The target was a bacterial OB-fold domain-containing protein from Cupriavidus.

Target sequence: MQRILTTTALAAALGLSAAGASAQYTGPSTVPVMTVKALQADGKDDQQAVLRGKIVSSVGDERYLFSDGTGQIKVKIKARTWPAQKPVDAQTTVELVGEYDKELIGESHFDVKEIRLP

Starting antibody Fv, with its heavy (H:) and light (L:) chains each numbered sequentially: VH: QVQLPESGPRLVKPSETLSLTCSVSGESISNRNYAWTWIRQHPGKGLEWIGNILSSGSTNYSPSLKTRLTISIDTSKNQFYLRLNSATAADTAVYYCARGNYDGDLPYPLKMGIDVWGQGTTVTVSS VL: DIVMTQSPLSLPVTPGEPASISCRSSQSLDDSDGGTDVDWYLQKPGQSPQLLIYLISVRASGVPDRFSGSGSGTYFTLKISRVEAEDVGVYYCMQVDPTTGTFGQGTKVEIK

Structure prediction before any mutation:
Amino acid sequence: MQRILTTTALAAALGLSAAGASAQYTGPSTVPVMTVKALQADGKDDQQAVLRGKIVSSVGDERYLFSDGTGQIKVKIKARTWPAQKPVDAQTTVELVGEYDKELIGESHFDVKEIRLP
Amino acid sequence: QVQLPESGPRLVKPSETLSLTCSVSGESISNRNYAWTWIRQHPGKGLEWIGNILSSGSTNYSPSLKTRLTISIDTSKNQFYLRLNSATAADTAVYYCARGNYDGDLPYPLKMGIDVWGQGTTVTVSS
Amino acid sequence: DIVMTQSPLSLPVTPGEPASISCRSSQSLDDSDGGTDVDWYLQKPGQSPQLLIYLISVRASGVPDRFSGSGSGTYFTLKISRVEAEDVGVYYCMQVDPTTGTFGQGTKVEIK
């Protein structure tokens, strides 16, 4: 009685749950896709957006230059946000999910929360 | 690695067509990330952009050459071509083919430089 | 059509010292449609041109960090923080828009 319930439930739940918990939602999203130009012209502080383009260079301190053909914006990407097993370089098209950090003094930037490879 | 040798006649008579071939090796010309480009350099002068072609066959031409210019692509041969009609002495130059980085799938085209160049071929237009 | 005007046209340099080349466009490149940028190329003696900088400020792969680009509007600059003997040649800026490109006339950099 105890042995059957313990072995069946524990092995299946732990193994599949751990693998299936990749933490990536792949269904529809209500966060708007925006161009860099539109975000810089009309974006509000803390506004969520998706940017589609390329991370064209590193500028140090976890900051990068991003371009989508409408403009360029500095993005902050923490080390753990990068895809674990897929290299990203200046030729890789990405979607950056994050928030606009609008600054009154100094340079505005985009805080990246997720990198998607379309 | 990627190489872009130019080939074609080195002497062209006035009023005839200047025709060149760029043979792409080391990668597929069908790659959607590139614009296949022609550039020339007149004797003792600087560089002049001529035009480009995408793997789709879409072209962009220098306005000063557009009426005489045809750029074409043959993906099965991994080649692209330059034809410049009604040649004159002013068309005497070193001609380069080159690879431009291009992403036209974005809402606005993103261009990231012309990063691979052929060695160039001299074409002389003379009687 | 946009005209790109380089200055100076001839630049004698001493190795170890900084150098600066400017490029001025006939129209502002802060176009509302986007996609207009500036590249920099070096043509060493007897060689094909090579890409140094694209998107105004991004170094191409393998280009030393002594090269930097900047600018906006009508005025763009290439700087070499410490010139080396291998940096001699003709430098070209290039305006790049969605459908065309235009080179500057070139700046010849040589050891004095």

All structures and effects on binding described here were computed, and none was measured.

The first step combined H:N101P and H:M112S in CDR-H3 with L:T36D in CDR-L1. Predicted binding was much weaker than for the parent, the best design so far, which was therefore kept. In the parent, H:M112 lay against target residue K54, H:N101 grazed Q91, and L:T36 had no steady contact. The variant could not be placed reliably on the target. Serine is too short to cover a lysine's aliphatic stem as methionine does, but with three mutations made together, that was only one possible cause.

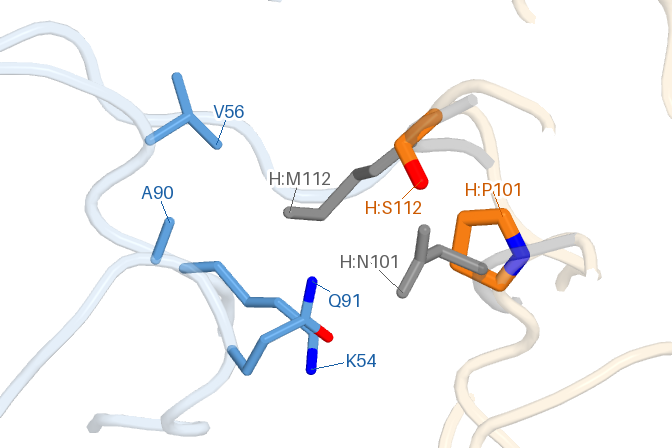
H:M112S and H:N101P overlaid on the parent's pose near K54, V56, A90 and Q91, with old side chains gray, new ones orange and target residues blue. The close-ups each come from a single predicted structure, whose polar contacts are dashed; the text follows the consensus of the predictions, so the two can differ.

The next step, L:D37Q in CDR-L1, was predicted to bind much better and became the parent. The aspartate had only brushed Q72, and the glutamine only brushed G69. The gains appeared in CDR-H3, where H:L106 added packing on K54 and H:P107 settled against T35 and D68. Removing a negative charge may have let the loops sit better around the target's D68–G71 loop, an indirect effect on the fit.

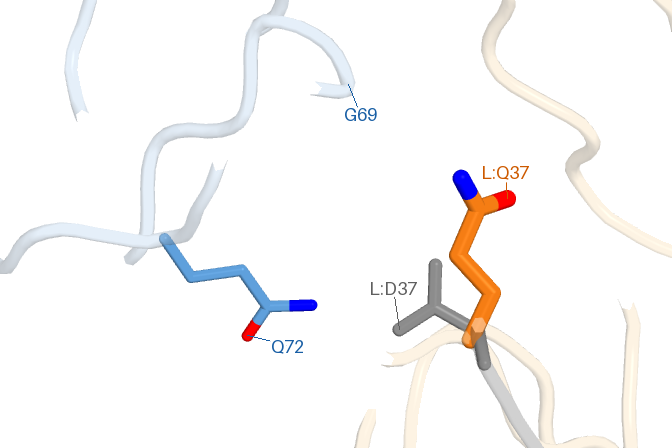
L:D37Q with target residues G69 and Q72.

L:S32F, also in CDR-L1, left predicted binding about the same and was not adopted. The serine had lightly touched the helix residue K37. With phenylalanine, the position made a backbone hydrogen bond to K37, while H:D103 lost its hydrogen bond to T93. The two changes may have offset each other, and the aromatic ring found no packing of its own.

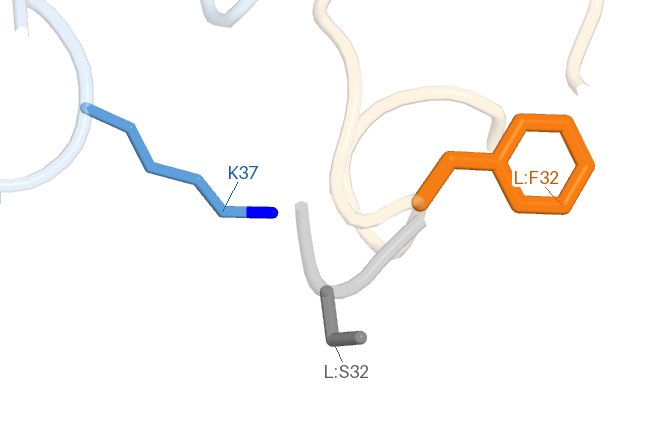
L:S32F beside target residue K37.

H:Y108G in CDR-H3 likewise made no appreciable difference to predicted binding, and the parent stayed. The tyrosine had packed on G69 and T70 and formed a main-chain hydrogen bond with the backbone of D68. Glycine gave up the packing but kept the bond. This suggested that the path of the backbone mattered more here than the ring.

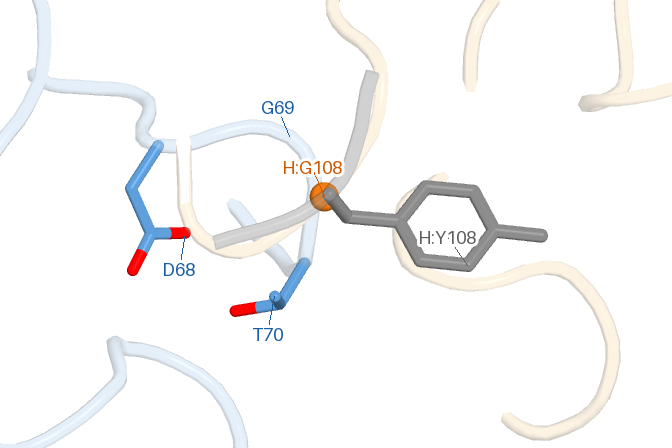
H:Y108G with target residues D68, G69 and T70.

With H:L106F, in the same loop, predicted binding was far weaker, and the mutation was dropped. The leucine had nestled against R52, G53, K54 and D68. Phenylalanine still met the three strand residues but exchanged D68 for T93. Around it, H:P107 lost its packing on D68, H:Y108 its backbone bond to D68, and H:D103 its bond to T93. The larger, flatter side chain apparently lifted CDR-H3 away from D68, so being hydrophobic was not enough at this site.

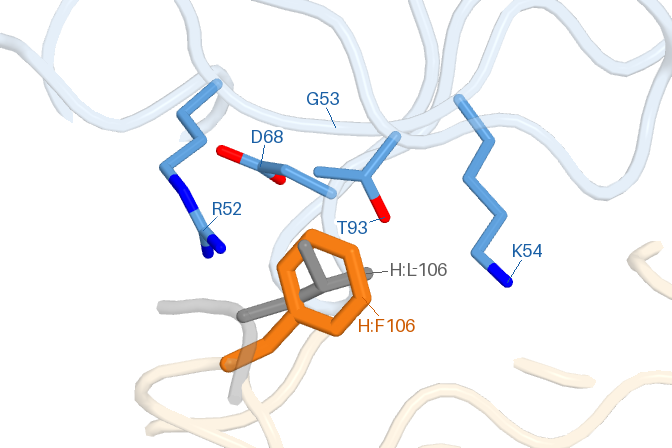
H:L106F among target residues R52, G53, K54, D68 and T93.

The following step joined H:Y108T and H:M112H in CDR-H3 with L:R59L in CDR-L2. The set was expected to hurt binding greatly and was discarded. No dependable pose remained in which to trace the contacts of H:108 with D68–T70 or of H:112 with K54; L:R59 had had no regular partner. Since glycine was tolerated at H:108, losing the ring alone was an unlikely explanation. A β-branched threonine might have strained the backbone, or histidine might have covered K54 poorly, but the effects could not be separated.

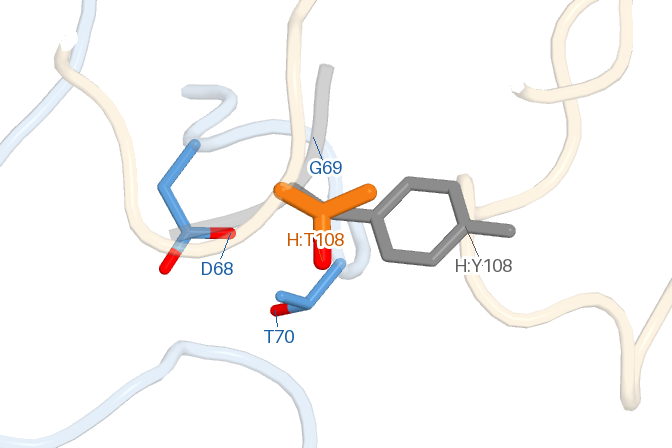
H:Y108T near target residues D68, G69 and T70.

H:D103K and H:L110I in CDR-H3, together with L:R59S, were predicted to bind much worse, leaving the parent in place. H:D103 had packed on K54, formed a salt bridge with it and hydrogen-bonded to T93, while H:L110 had rested on K54 and G69. The variant's binding mode was uncertain. Placing a lysine opposite K54 would turn attraction into repulsion, making the charge reversal the leading suspect, although it was never tested alone.

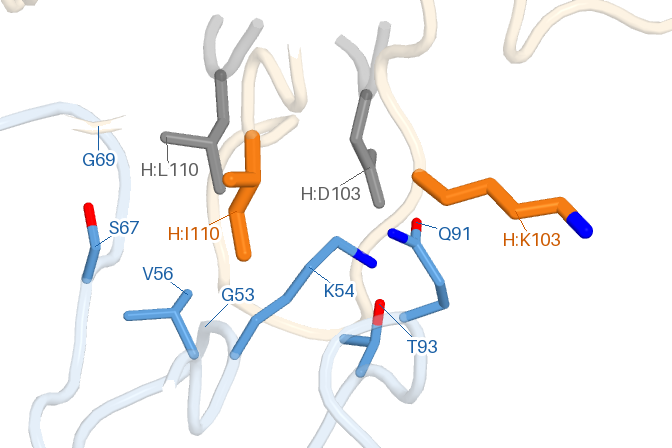
H:L110I and H:D103K overlaid on the parent's pose, with target residues including K54, S67, G69 and T93.

H:L110F on its own was also expected to hurt severely and was rejected. The leucine had fitted against K54 and G69, whereas the phenylalanine variant had no well-defined position on the target. As at H:106, a space that accommodated leucine seemed too tight, or too differently shaped, for a rigid ring.

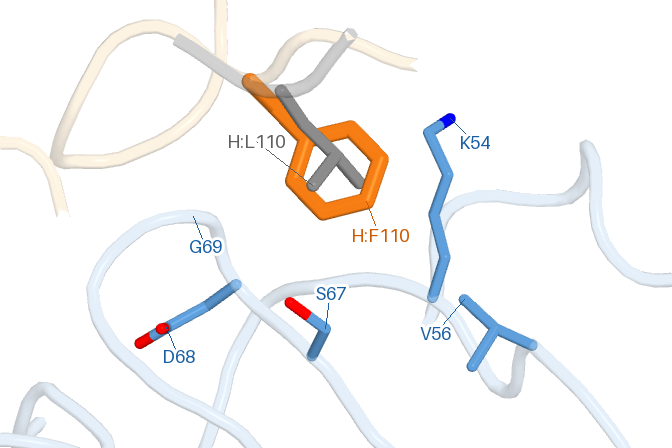
H:L110F with target residues K54, V56, S67, D68 and G69.

H:N101P then returned as a single mutation. Predicted binding was stronger, and this design became the parent. Where asparagine had skimmed Q91, proline packed against it, and H:M112 gained a contact with neighbouring A90. Proline offers a compact nonpolar surface and restricts the backbone, so it may have steadied the start of CDR-H3 against this target loop. The result made proline a less likely cause of the loss in the first step.

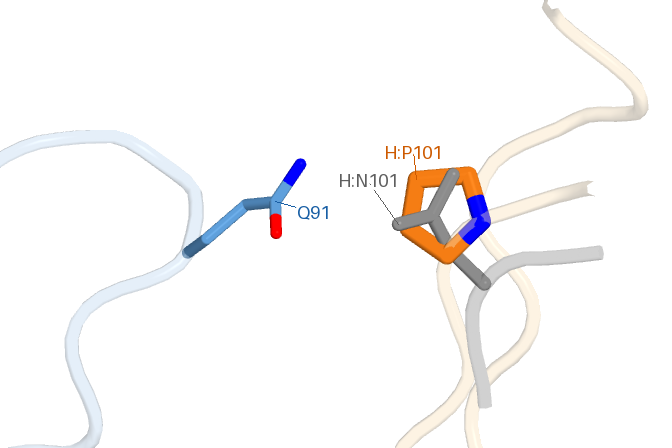
H:N101P beside target residue Q91.

A further proline in CDR-H3, H:G104P, made predicted binding much weaker and was not kept. Neither glycine nor proline held a contact with the target. However, the adjacent H:D105 lost a backbone hydrogen bond to R52, and L:V58 lost its packing on S57. Glycine can adopt backbone angles closed to proline, and the loop probably needed that freedom to present its neighbours.

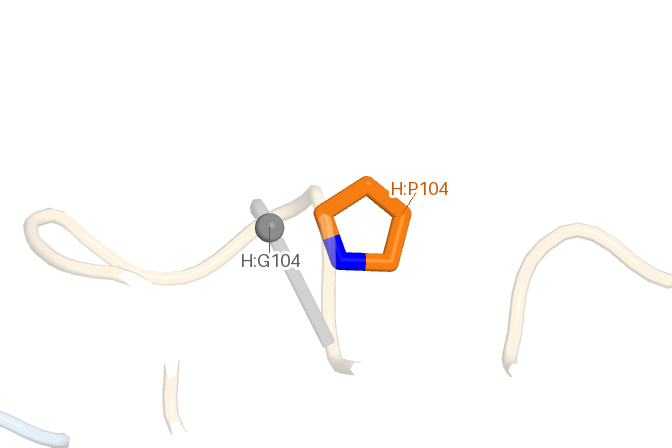
H:G104P, with no target residue close enough to be drawn.

H:D115A, at the base of CDR-H3, was predicted to bind far worse, so the parent was unchanged. The aspartate had made no consistent contact with the target, yet the alanine variant could not be docked with confidence. The interface contacts did not explain this result.

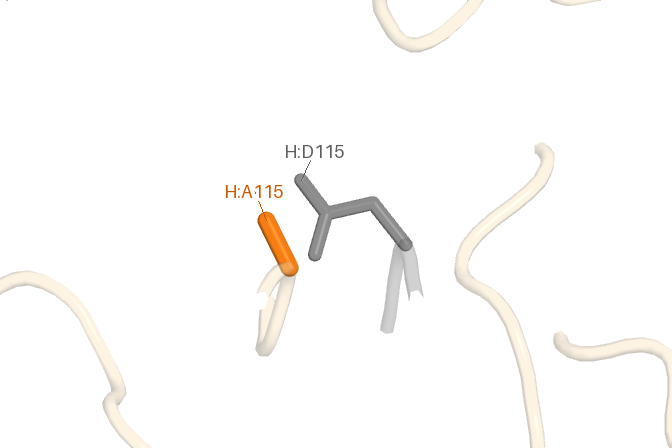
H:D115A, with no target residue within drawing range.

The next step brought together H:Y34L in CDR-H1, L:Y54E in the framework and L:V58I in CDR-L2. Predicted binding was much weaker, and all three were set aside. The tyrosines had made glancing contacts, H:Y34 with Q91 and L:Y54 with V56, while L:V58 had packed on S57. No reliable complex emerged. A glutamate beside the nonpolar V56 could have been unfavorable, as could the loss of aromatic support for the loops, but neither was isolated.

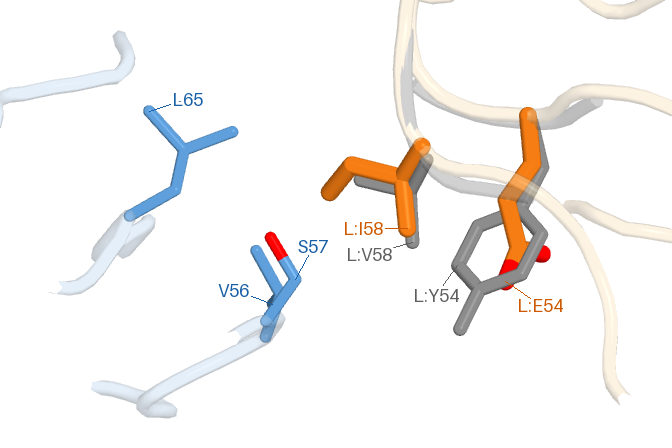
L:V58I and L:Y54E overlaid on the parent's pose near V56, S57 and L65.

L:D97S in CDR-L3 was expected to hurt, though less drastically, and was not retained. Neither residue engaged the target directly. Even so, backbone hydrogen bonds were lost between H:Y108 and D68, L:S32 and K37, and L:G35 and T70. The aspartate may have helped to position CDR-H3 and CDR-L1 from behind the contact surface.

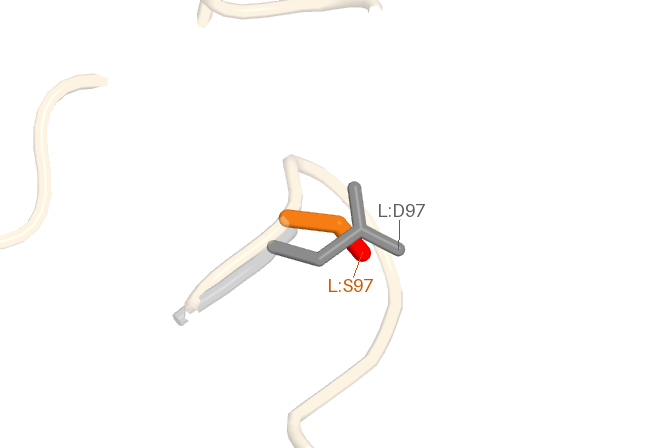
L:D97S, with no target residue near enough to appear.

The combination of H:D105Y in CDR-H3, L:G35L in CDR-L1 and L:L55K in CDR-L2 was predicted to bind much worse and went no further. Each original residue had made backbone hydrogen bonds: H:D105 to R52, L:G35 to G69 and T70, and L:L55 to Q72. L:L55 had also packed on V56. The variant's pose was unresolved. Bulk in place of a closely approaching glycine, or charge in place of a leucine against valine, could each have disturbed the fit.

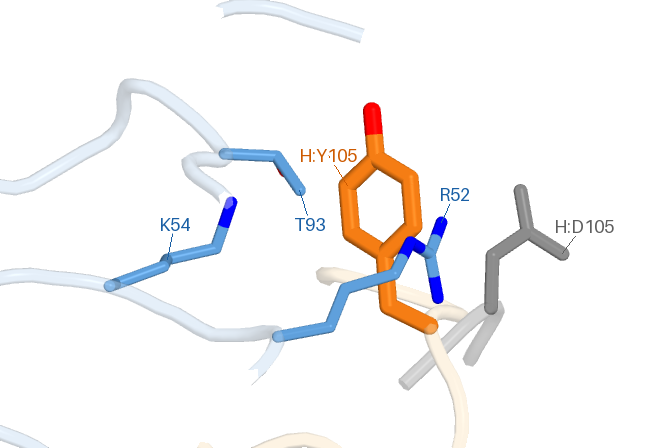
H:D105Y overlaid on the parent's pose near R52, K54 and T93.

L:D30Q and L:G34L in CDR-L1, made with L:V58R in CDR-L2, were expected to hurt greatly, and the parent again stood. L:D30 had formed a backbone hydrogen bond to K37, L:G34 had lain just within reach of K37, G69 and T70, and L:V58 had rested on S57. The new contacts could not be established. The set removed a negative charge near a lysine and put large side chains at two small positions, any of which might have contributed.

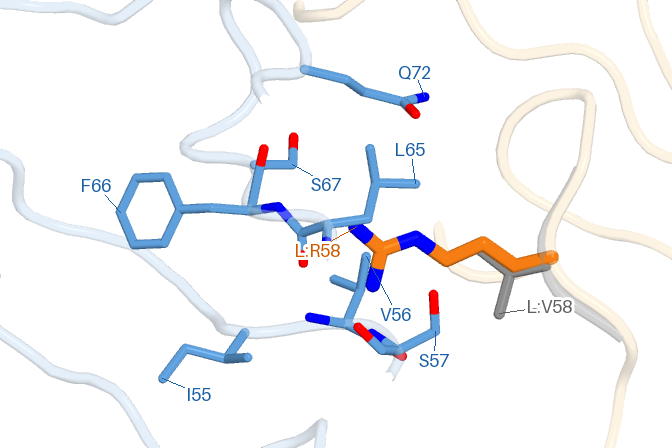
L:V58R overlaid on the parent's pose, with target residues including V56, S57, L65 and Q72.

For H:P107D in CDR-H3, predicted binding was far weaker, and proline was retained. It had packed on T35 and D68, while the aspartate variant found no convincing placement. The mutation probably set one carboxylate against another at D68, and it also removed a ring that constrained the loop.

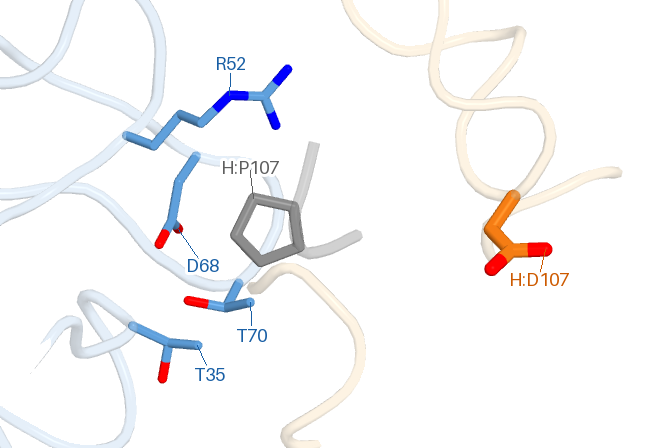
H:P107D overlaid on the parent's pose near T35, R52, D68 and T70.

H:K111M and H:D115A in CDR-H3 were then combined with L:T36D in CDR-L1. This design was predicted to bind better and replaced the parent. Neither heavy-chain position had a steady target contact before or after. L:T36 had only grazed Q72, whereas the aspartate packed on G71 and Q72 and hydrogen-bonded to Q72, whose amide suits a carboxylate partner. H:L106 lost its contact with G53. Although L:D36 made the visible gain, the credit belonged to the set. H:D115A had been strongly unfavorable alone, so its effect depended on context; removing H:K111 at the same time may have restored the loop's charge balance.

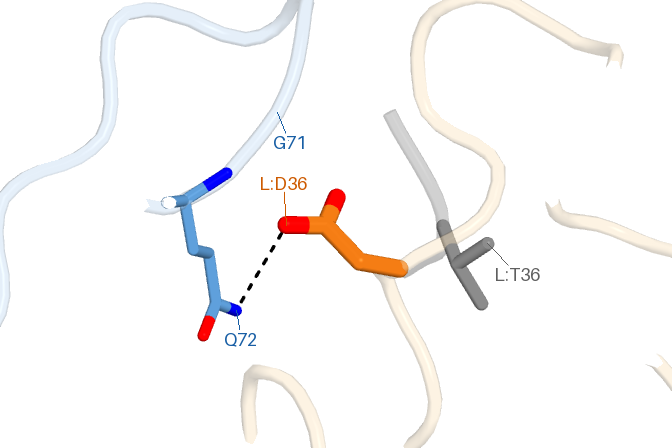
L:T36D with target residues G71 and Q72.

This last design was the best overall. It carried H:N101P, H:K111M, H:D115A, L:T36D and L:D37Q, had a confidently modelled interface, and was predicted to bind much better than the starting antibody.

Final sequence: VH: QVQLPESGPRLVKPSETLSLTCSVSGESISNRNYAWTWIRQHPGKGLEWIGNILSSGSTNYSPSLKTRLTISIDTSKNQFYLRLNSATAADTAVYYCARGPYDGDLPYPLMMGIAVWGQGTTVTVSS VL: DIVMTQSPLSLPVTPGEPASISCRSSQSLDDSDGGDQVDWYLQKPGQSPQLLIYLISVRASGVPDRFSGSGSGTYFTLKISRVEAEDVGVYYCMQVDPTTGTFGQGTKVEIK

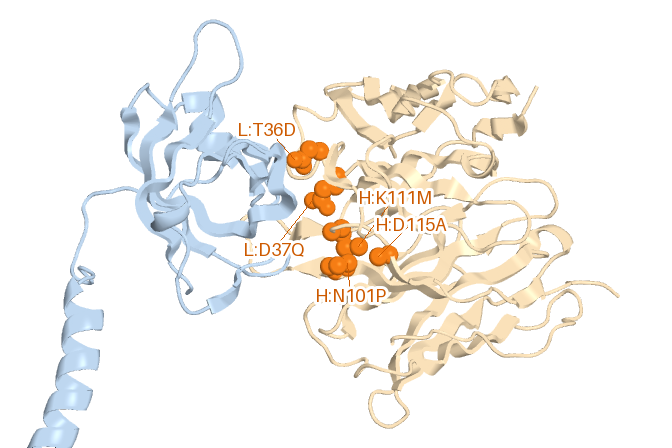
The final complex, with the target pale blue, the binder pale orange and side chains that differ from the start shown as orange spheres.

For this target, the predictions favored a CDR-H3 fitted closely around K54 and D68. K54 was met by an acidic residue at H:103, which also bonded to T93, and by flexible nonpolar side chains: leucines at H:106 and H:110 and methionine at H:112. Proline was favored at H:101 against Q91 and at H:107 against T35 and D68. H:108 bonded to D68 through its backbone and could do without its ring. In the light chain, the predictions favored neutral glutamine over aspartate at L:37. The best design also placed L:D36 against Q72, L:D33 in a salt bridge with K37, the backbone of L:G34 against G69, and aliphatic L:L55 and L:V58 over V56 and S57.

The predictions disfavored phenylalanine at either CDR-H3 leucine, an acid at H:107 beside D68 and, less certainly, a positive charge facing K54. They also cautioned against treating residues outside the contact surface as free to change: H:G104 and L:D97 were best left alone, and H:D115A was tolerated only in combination with other mutations.